The target is a YbjN domain-containing protein from Canibacter zhoujuaniae.

Target sequence: MRESSPANPDAPEPLQQQVTVVTLGRLIKLFDSYEWHYELDEEGYIKGLWNNYLHYFHLDEGTSNILQITAFARESVDPARRDELEAFIDDWHRERHWPKLIYEDTEDGDLLLRALFAHDFHAGATDAQLDLLVNCALTTIAYALDAAAEQFSTPDTVLPERDY

Starting minibinder: GLEEVLEFVRSLSEEDKREFIRLLIRLFEAQIKGDEEALEEVEREIEDFLARNADDEELRERIVRIITEARLGRGDNSEFSAMLSALNRR

Backbone model:
Amino acid sequence: MRESSPANPDAPEPLQQQVTVVTLGRLIKLFDSYEWHYELDEEGYIKGLWNNYLHYFHLDEGTSNILQITAFARESVDPARRDELEAFIDDWHRERHWPKLIYEDTEDGDLLLRALFAHDFHAGATDAQLDLLVNCALTTIAYALDAAAEQFSTPDTVLPERDY
Amino acid sequence: GLEEVLEFVRSLSEEDKREFIRLLIRLFEAQIKGDEEALEEVEREIEDFLARNADDEELRERIVRIITEARLGRGDNSEFSAMLSALNRR
């Protein structure tokens, strides 16, 4: 029988996980822990680029405590393909919970796809739950927008070959 | 190629990394809004940023191409993703 010391410095100790109110400060702390770069605007939106897409995070802090995450496709879709885009969105929603997809007509008449992910934090969250939810949102949004880009991007065109 | 871009980004100070990310955010915002004047202005600011921070013209041109391909949704964007990941690391 092997005797071991009273303390085992190699064994991880269980982390205490406390459910607390989700605040903008906790969200920022999470982002800072990943060393993500973002910009916080004066209206409380956190803006950044994840997985090559622009995301806005907004926490309705102190009221609904709903976290809303919106991301934008990089390229708009030709309005001639509206029926195809609507079918893509319908198929996505039929098979997936997240994210929600909508499109909006731009002033030029093009169709801009957006991904939406919302979660109600009225009951609070542990740090692990917040971390998991944010990463789930980023992952599922990336899958949806990547799938749309694959289907709707213009045929591969080489960028202008050089500056003249 | 790409490794030179990653080395450049990793060599930036924290202040310069924040500035570069801020410029990229503004670029994508301008594109989404369809604001062509803002797009041109931010593109000039990005070129100025790169000129201040990288002496190698080929490197600057590669970075601009990577950004442009990502903004226009062309190619697989793996280079932009790698560059952004390097910007997001300490």

All structures here are computed, and every effect on binding is an estimate from those models, untested by experiment.

## Candidate 1: R71→F and N77→A

We substitute the binder's R71, in helix 4, and N77, in a loop. Neither has contacts we can assign, since the starting design has no reliable placement on the target. The predicted effect on binding is essentially nil. F71 finds no consistent partner and A77 only grazes target N52, so we keep the starting design.

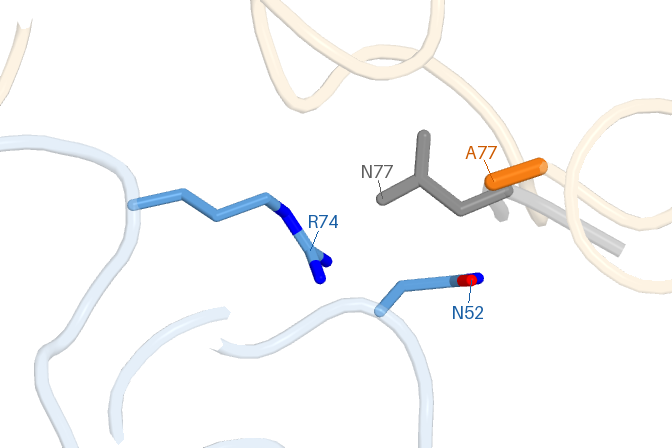
N77→A with target N52 and R74, showing the old side chain in gray, the new one in orange and target residues in blue. Here and below, any dashes link polar atoms that lie close in one sampled model; some don't hold up in repeat predictions, and the text doesn't count them.

## Candidate 2: I25→R

Binder I25, in helix 2 and likewise without defined contacts, trades a branched hydrocarbon for a long, charged side chain. The computed effect on binding is detrimental. The binder's position remains uncertain, so contacts cannot explain the loss, and I25 stays.

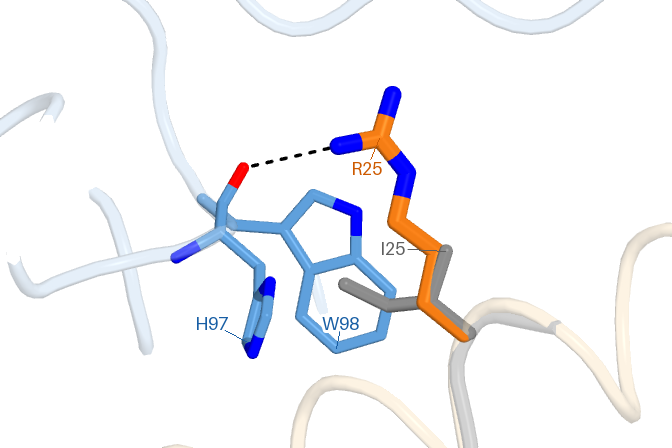
I25→R with target H97 and W98, the old binder laid onto the new pose.

## Candidate 3: E69→D

Binder E69, in helix 4, has no assignable partner either, and aspartate keeps its charge on a shorter stalk. The modeled complex seems about as tightly bound as before. There is still no trustworthy docking arrangement, and we leave the substitution behind.

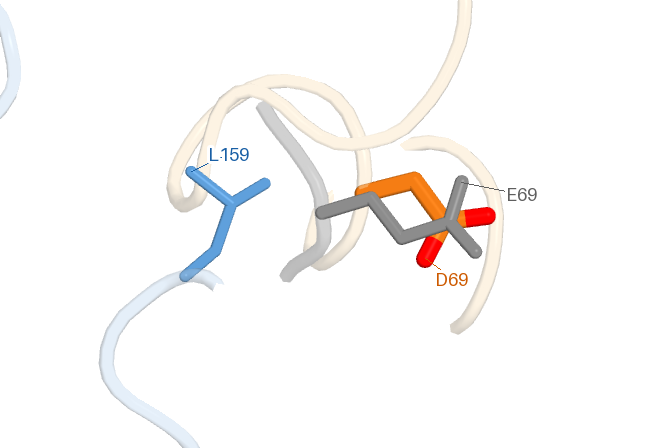
E69→D with target L159.

## Candidate 4: G34→R

Binder G34 is a loop residue with no side chain and no established contact. In the G34→R variant, predicted binding is stronger than in the starting design. R34 hydrogen-bonds to target S76, rests against T106 and forms salt bridges with D108 and D110. A long, positive side chain suits these acidic loop residues and probably anchors the binder, which now has a defined position. This becomes the best design so far.

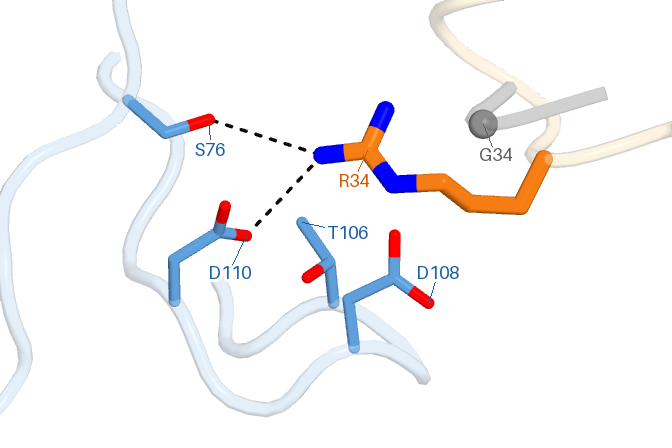
G34→R with target S76, T106, D108 and D110.

## Candidate 5: E29→I

Binder E29, in helix 2, lies against target K47 and Y56, forming a salt bridge with the first and a hydrogen bond with the second. With isoleucine introduced, predicted affinity falls sharply, and the binder can no longer be placed reliably. Isoleucine can make neither polar interaction, which is the likely cause. We keep E29.

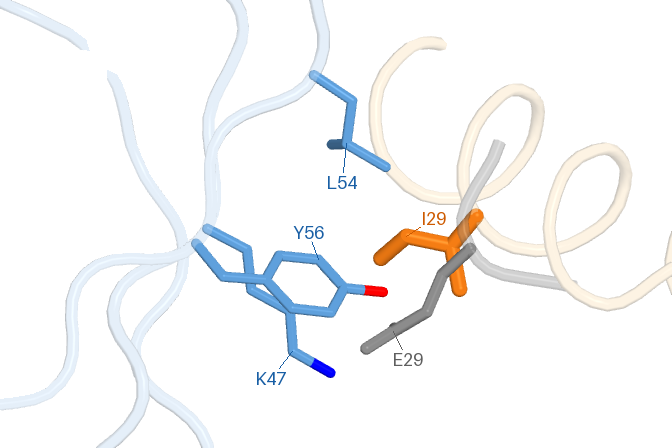
E29→I with target K47, L54 and Y56.

## Candidate 6: N88→Q

Binder N88, in helix 5, only brushes target E35, H37 and L49. With glutamine there, the binder is expected to outbind the best design so far. Q88 hydrogen-bonds to the backbone of target H37, presumably because the extra methylene brings its amide within reach. We carry it forward with R34.

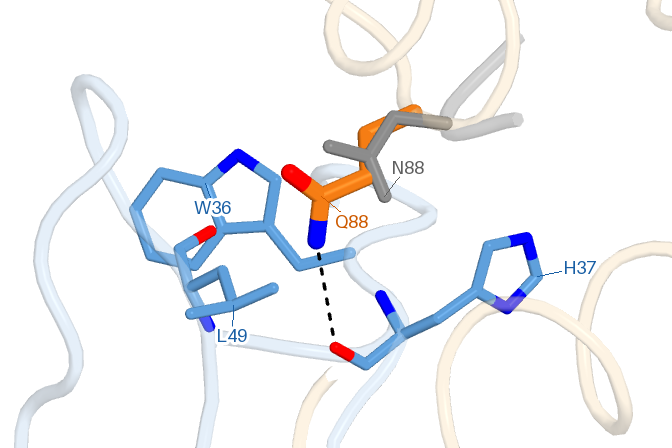
N88→Q with target W36, H37 and L49.

## Candidate 7: I32→G and R74→N

Binder I32, in helix 2, sits against target L54, F72 and L112, while the binder's loop residue R74 skims target D156 and T157. Together, the substitutions have a strongly unfavorable predicted effect, and the docking becomes uncertain. I suspect the loss of cover over that hydrophobic patch, but N74 could also contribute. Neither is kept.

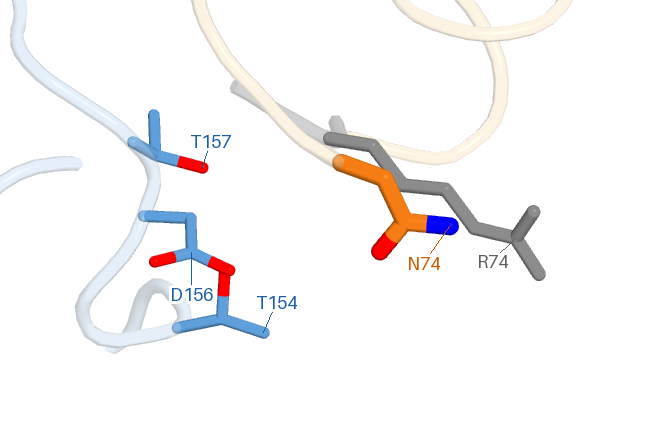
R74→N with target T154, D156 and T157.

## Candidate 8: E29→L and G73→W

Leucine replaces binder E29, the partner of target K47 and Y56, and tryptophan replaces G73, a binder loop residue in marginal contact with target E75 and T157. The computed effect is severely detrimental, leaving no dependable placement. Leucine, like isoleucine, lacks the carboxylate, and that may be explanation enough; the cost of the bulky tryptophan cannot be separated out. We drop both.

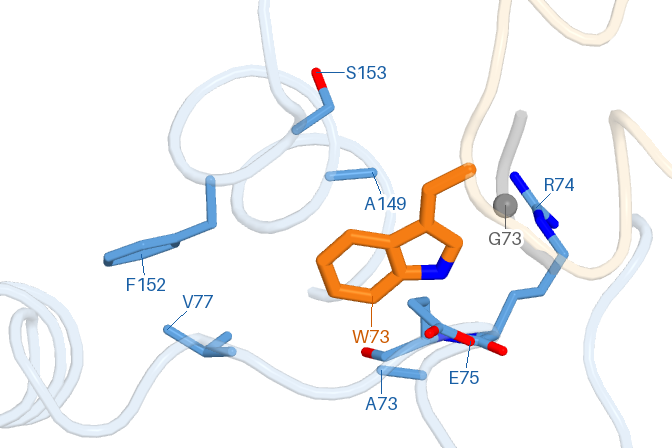
G73→W with target A73, R74, E75, V77, A149, F152 and S153.

## Candidate 9: E29→Q and R89→K

Here binder E29 keeps its approximate shape against target K47 and Y56 but loses its charge. Binder R89, a loop residue just grazing target E35, stays positive as lysine. The modeled complex seems far more loosely bound, and its geometry is unresolved. The missing salt bridge to K47 is the natural suspect, although this pair cannot establish that. Both are discarded.

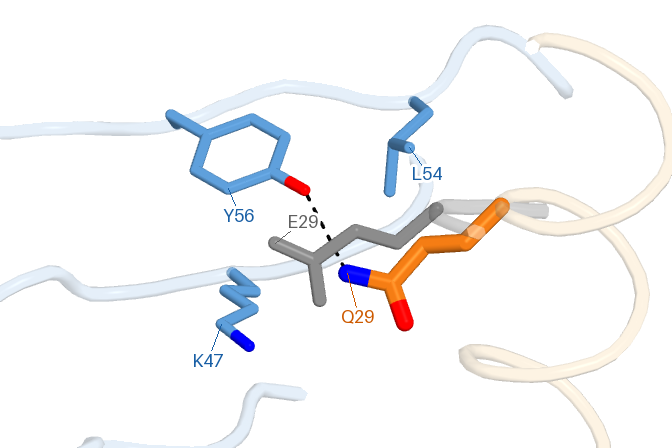
E29→Q with target K47, L54 and Y56.

## Candidate 10: L24→A and I25→A

We shorten two neighbors in the binder's helix 2. L24 makes only glancing contact with target L49, whereas I25 nestles against Y38, K47, G48 and L49. Predicted binding is far weaker than in the best design so far, with no settled position on the target. Losing I25's broad contact seems the likelier cause, though L24 may help support the binder's fold. We retain both original residues.

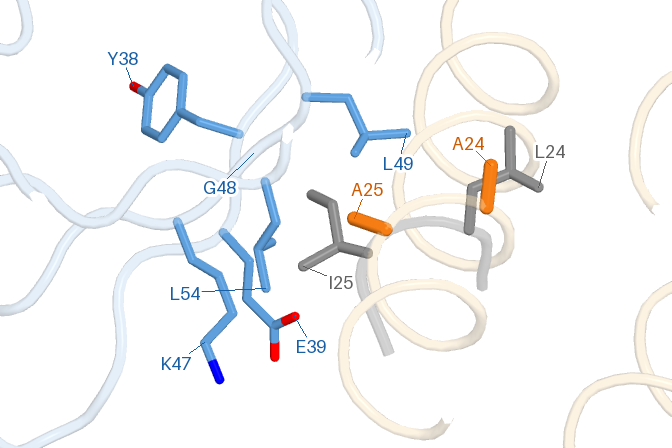
L24→A and I25→A with target Y38, E39, K47, G48, L49 and L54.

## Candidate 11: L24→M

Now binder L24, at the fringe of target L49, changes alone to a more flexible hydrophobic residue. Predicted affinity holds roughly steady. M24 makes the same slight contact with L49, suggesting that either side chain serves at this peripheral position. We stay with leucine.

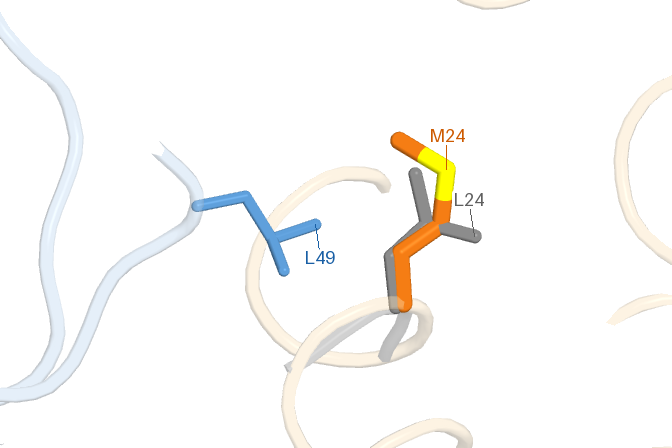
L24→M with target L49.

## Candidate 12: I25→Y

An aromatic ring replaces binder I25 against target Y38, K47, G48 and L49. This binder is expected to fall far short of the best design so far, and it cannot be docked with confidence. Tyrosine is probably too large for the space. Arginine and alanine also fared poorly, the latter alongside L24→A, which points to a need for a medium-sized aliphatic side chain. I25 stays.

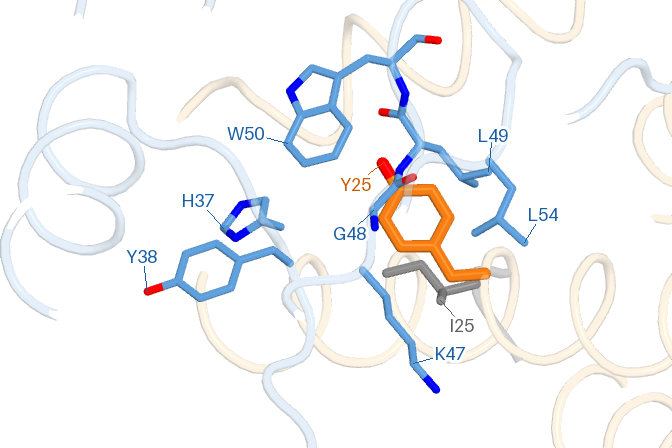
I25→Y, the variant laid onto the earlier design's pose, with target H37, Y38, K47, G48, L49, W50 and L54.

## Candidate 13: E29→Q

This time glutamine alone replaces binder E29 beside target K47 and Y56. The predicted effect is strongly unfavorable, and the placement again becomes unreliable, so R89→K is not needed to explain candidate 9. Glutamine has glutamate's length and can still hydrogen-bond, but cannot form a salt bridge with K47. Charge is therefore the likely requirement, consistent with the isoleucine and leucine results. We keep E29.

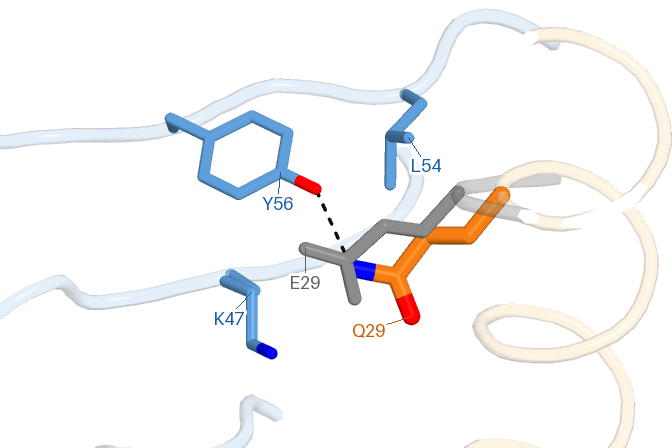
E29→Q with target K47, L54 and Y56.

## Candidate 14: R18→A and I32→S

Two side chains in the binder's helix 2 shrink: R18, which leans on target H37, and I32, which covers target L54, F72 and L112. The computed effect is heavily detrimental, and no clear binding arrangement survives. Serine, like glycine, probably leaves the hydrophobic patch uncovered, but the loss of R18 may matter too. Neither goes forward.

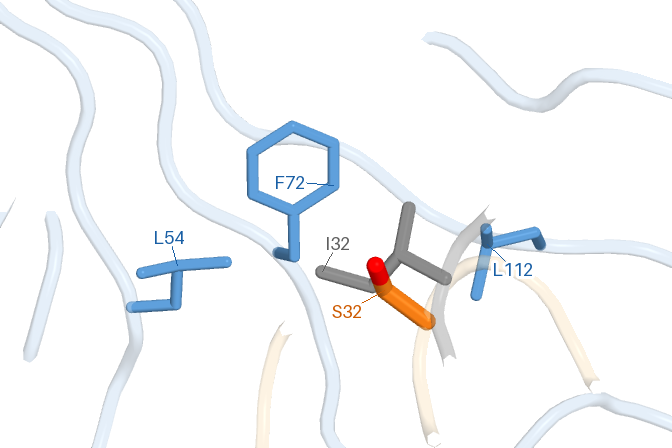
I32→S with target L54, F72 and L112.

## Candidate 15: R18→Y

Binder R18, resting on target H37, now changes alone to tyrosine. The modeled complex seems more loosely bound. Yet Y18 keeps the H37 contact and adds a hydrogen bond to the backbone of target Y38, while binder Q88 gains one to the backbone of target L49. The contacts do not explain the loss, a reminder that added hydrogen bonds need not improve a design. R18 stays.

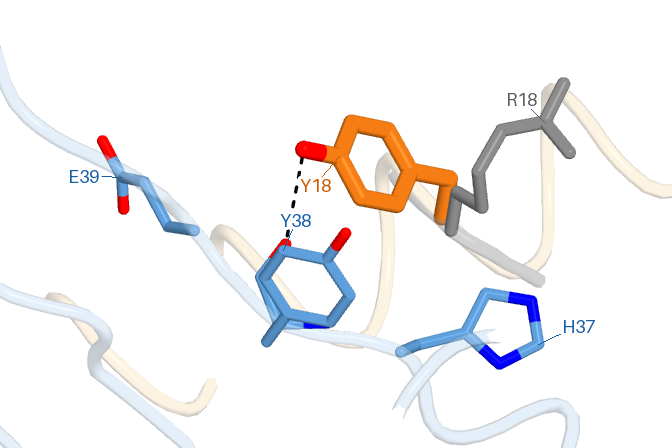
R18→Y with target H37, Y38 and E39.

## Candidate 16: I32→R and R74→K

Arginine replaces binder I32 over target L54, F72 and L112, and lysine replaces binder R74, which lightly touches target D156 and T157. Predicted binding is stronger than in the best design so far. R32 keeps L54 and F72, gives up L112, and both lies against and hydrogen-bonds to Y56, while K74 settles against D156. Arginine's aliphatic stem plausibly supplies the cover that glycine and serine cannot, with a polar tip to reach the tyrosine. We keep both substitutions, though we cannot divide the credit between them.

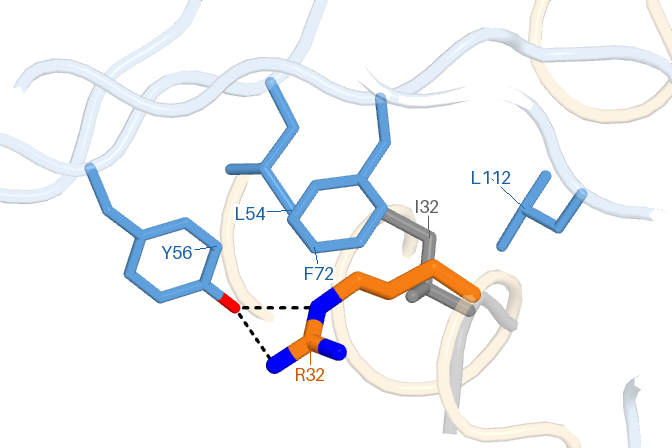
I32→R with target L54, Y56, F72 and L112.

## What the target wants

The best design overall carries I32→R, G34→R, R74→K and N88→Q. It is predicted to bind far better than the starting design, and its interface is modeled with confidence.

Final sequence: GLEEVLEFVRSLSEEDKREFIRLLIRLFEAQRKRDEEALEEVEREIEDFLARNADDEELRERIVRIITEARLGKGDNSEFSAMLSALQRR

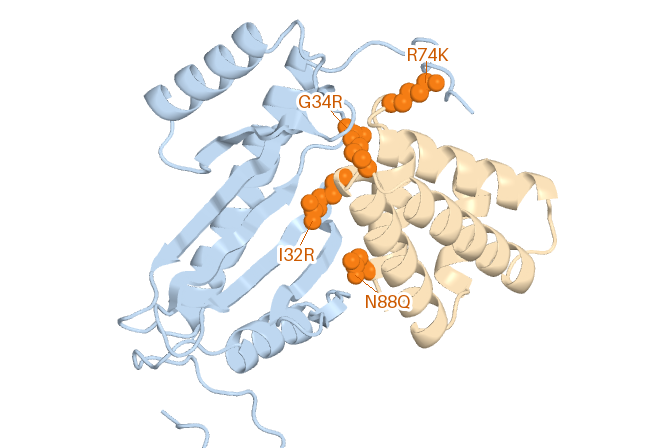
The whole final complex, with the target in pale blue, the binder in pale orange and side chains that differ from the start as orange spheres.

The predictions favor an interface built on the binder's helix 2, lying against the target's strands. They call for a medium-sized aliphatic residue at 25 against target Y38 and K47 to L49, glutamate at 29 for K47 and Y56, and a side chain at 32 substantial enough to cover L54 and F72. Just beyond the helix, they favor arginine at 34 for the acidic loop bearing target D108 and D110.

Toward the edges, the models favor binder Q88 reaching the backbone of target H37, and R18 over tyrosine beside that histidine. They accommodate binder K74 against target D156, and either leucine or methionine at 24. Other modeled contacts were never varied, among them binder F28 and L84 against target L49, and salt bridges from binder R26 and R90 to target E39 and E35, respectively.

Above all, the predictions argue against removing the charge at binder position 29 or putting tyrosine or arginine at 25. Very small residues at 25 and 32 also look unwise, although that evidence comes only from paired substitutions.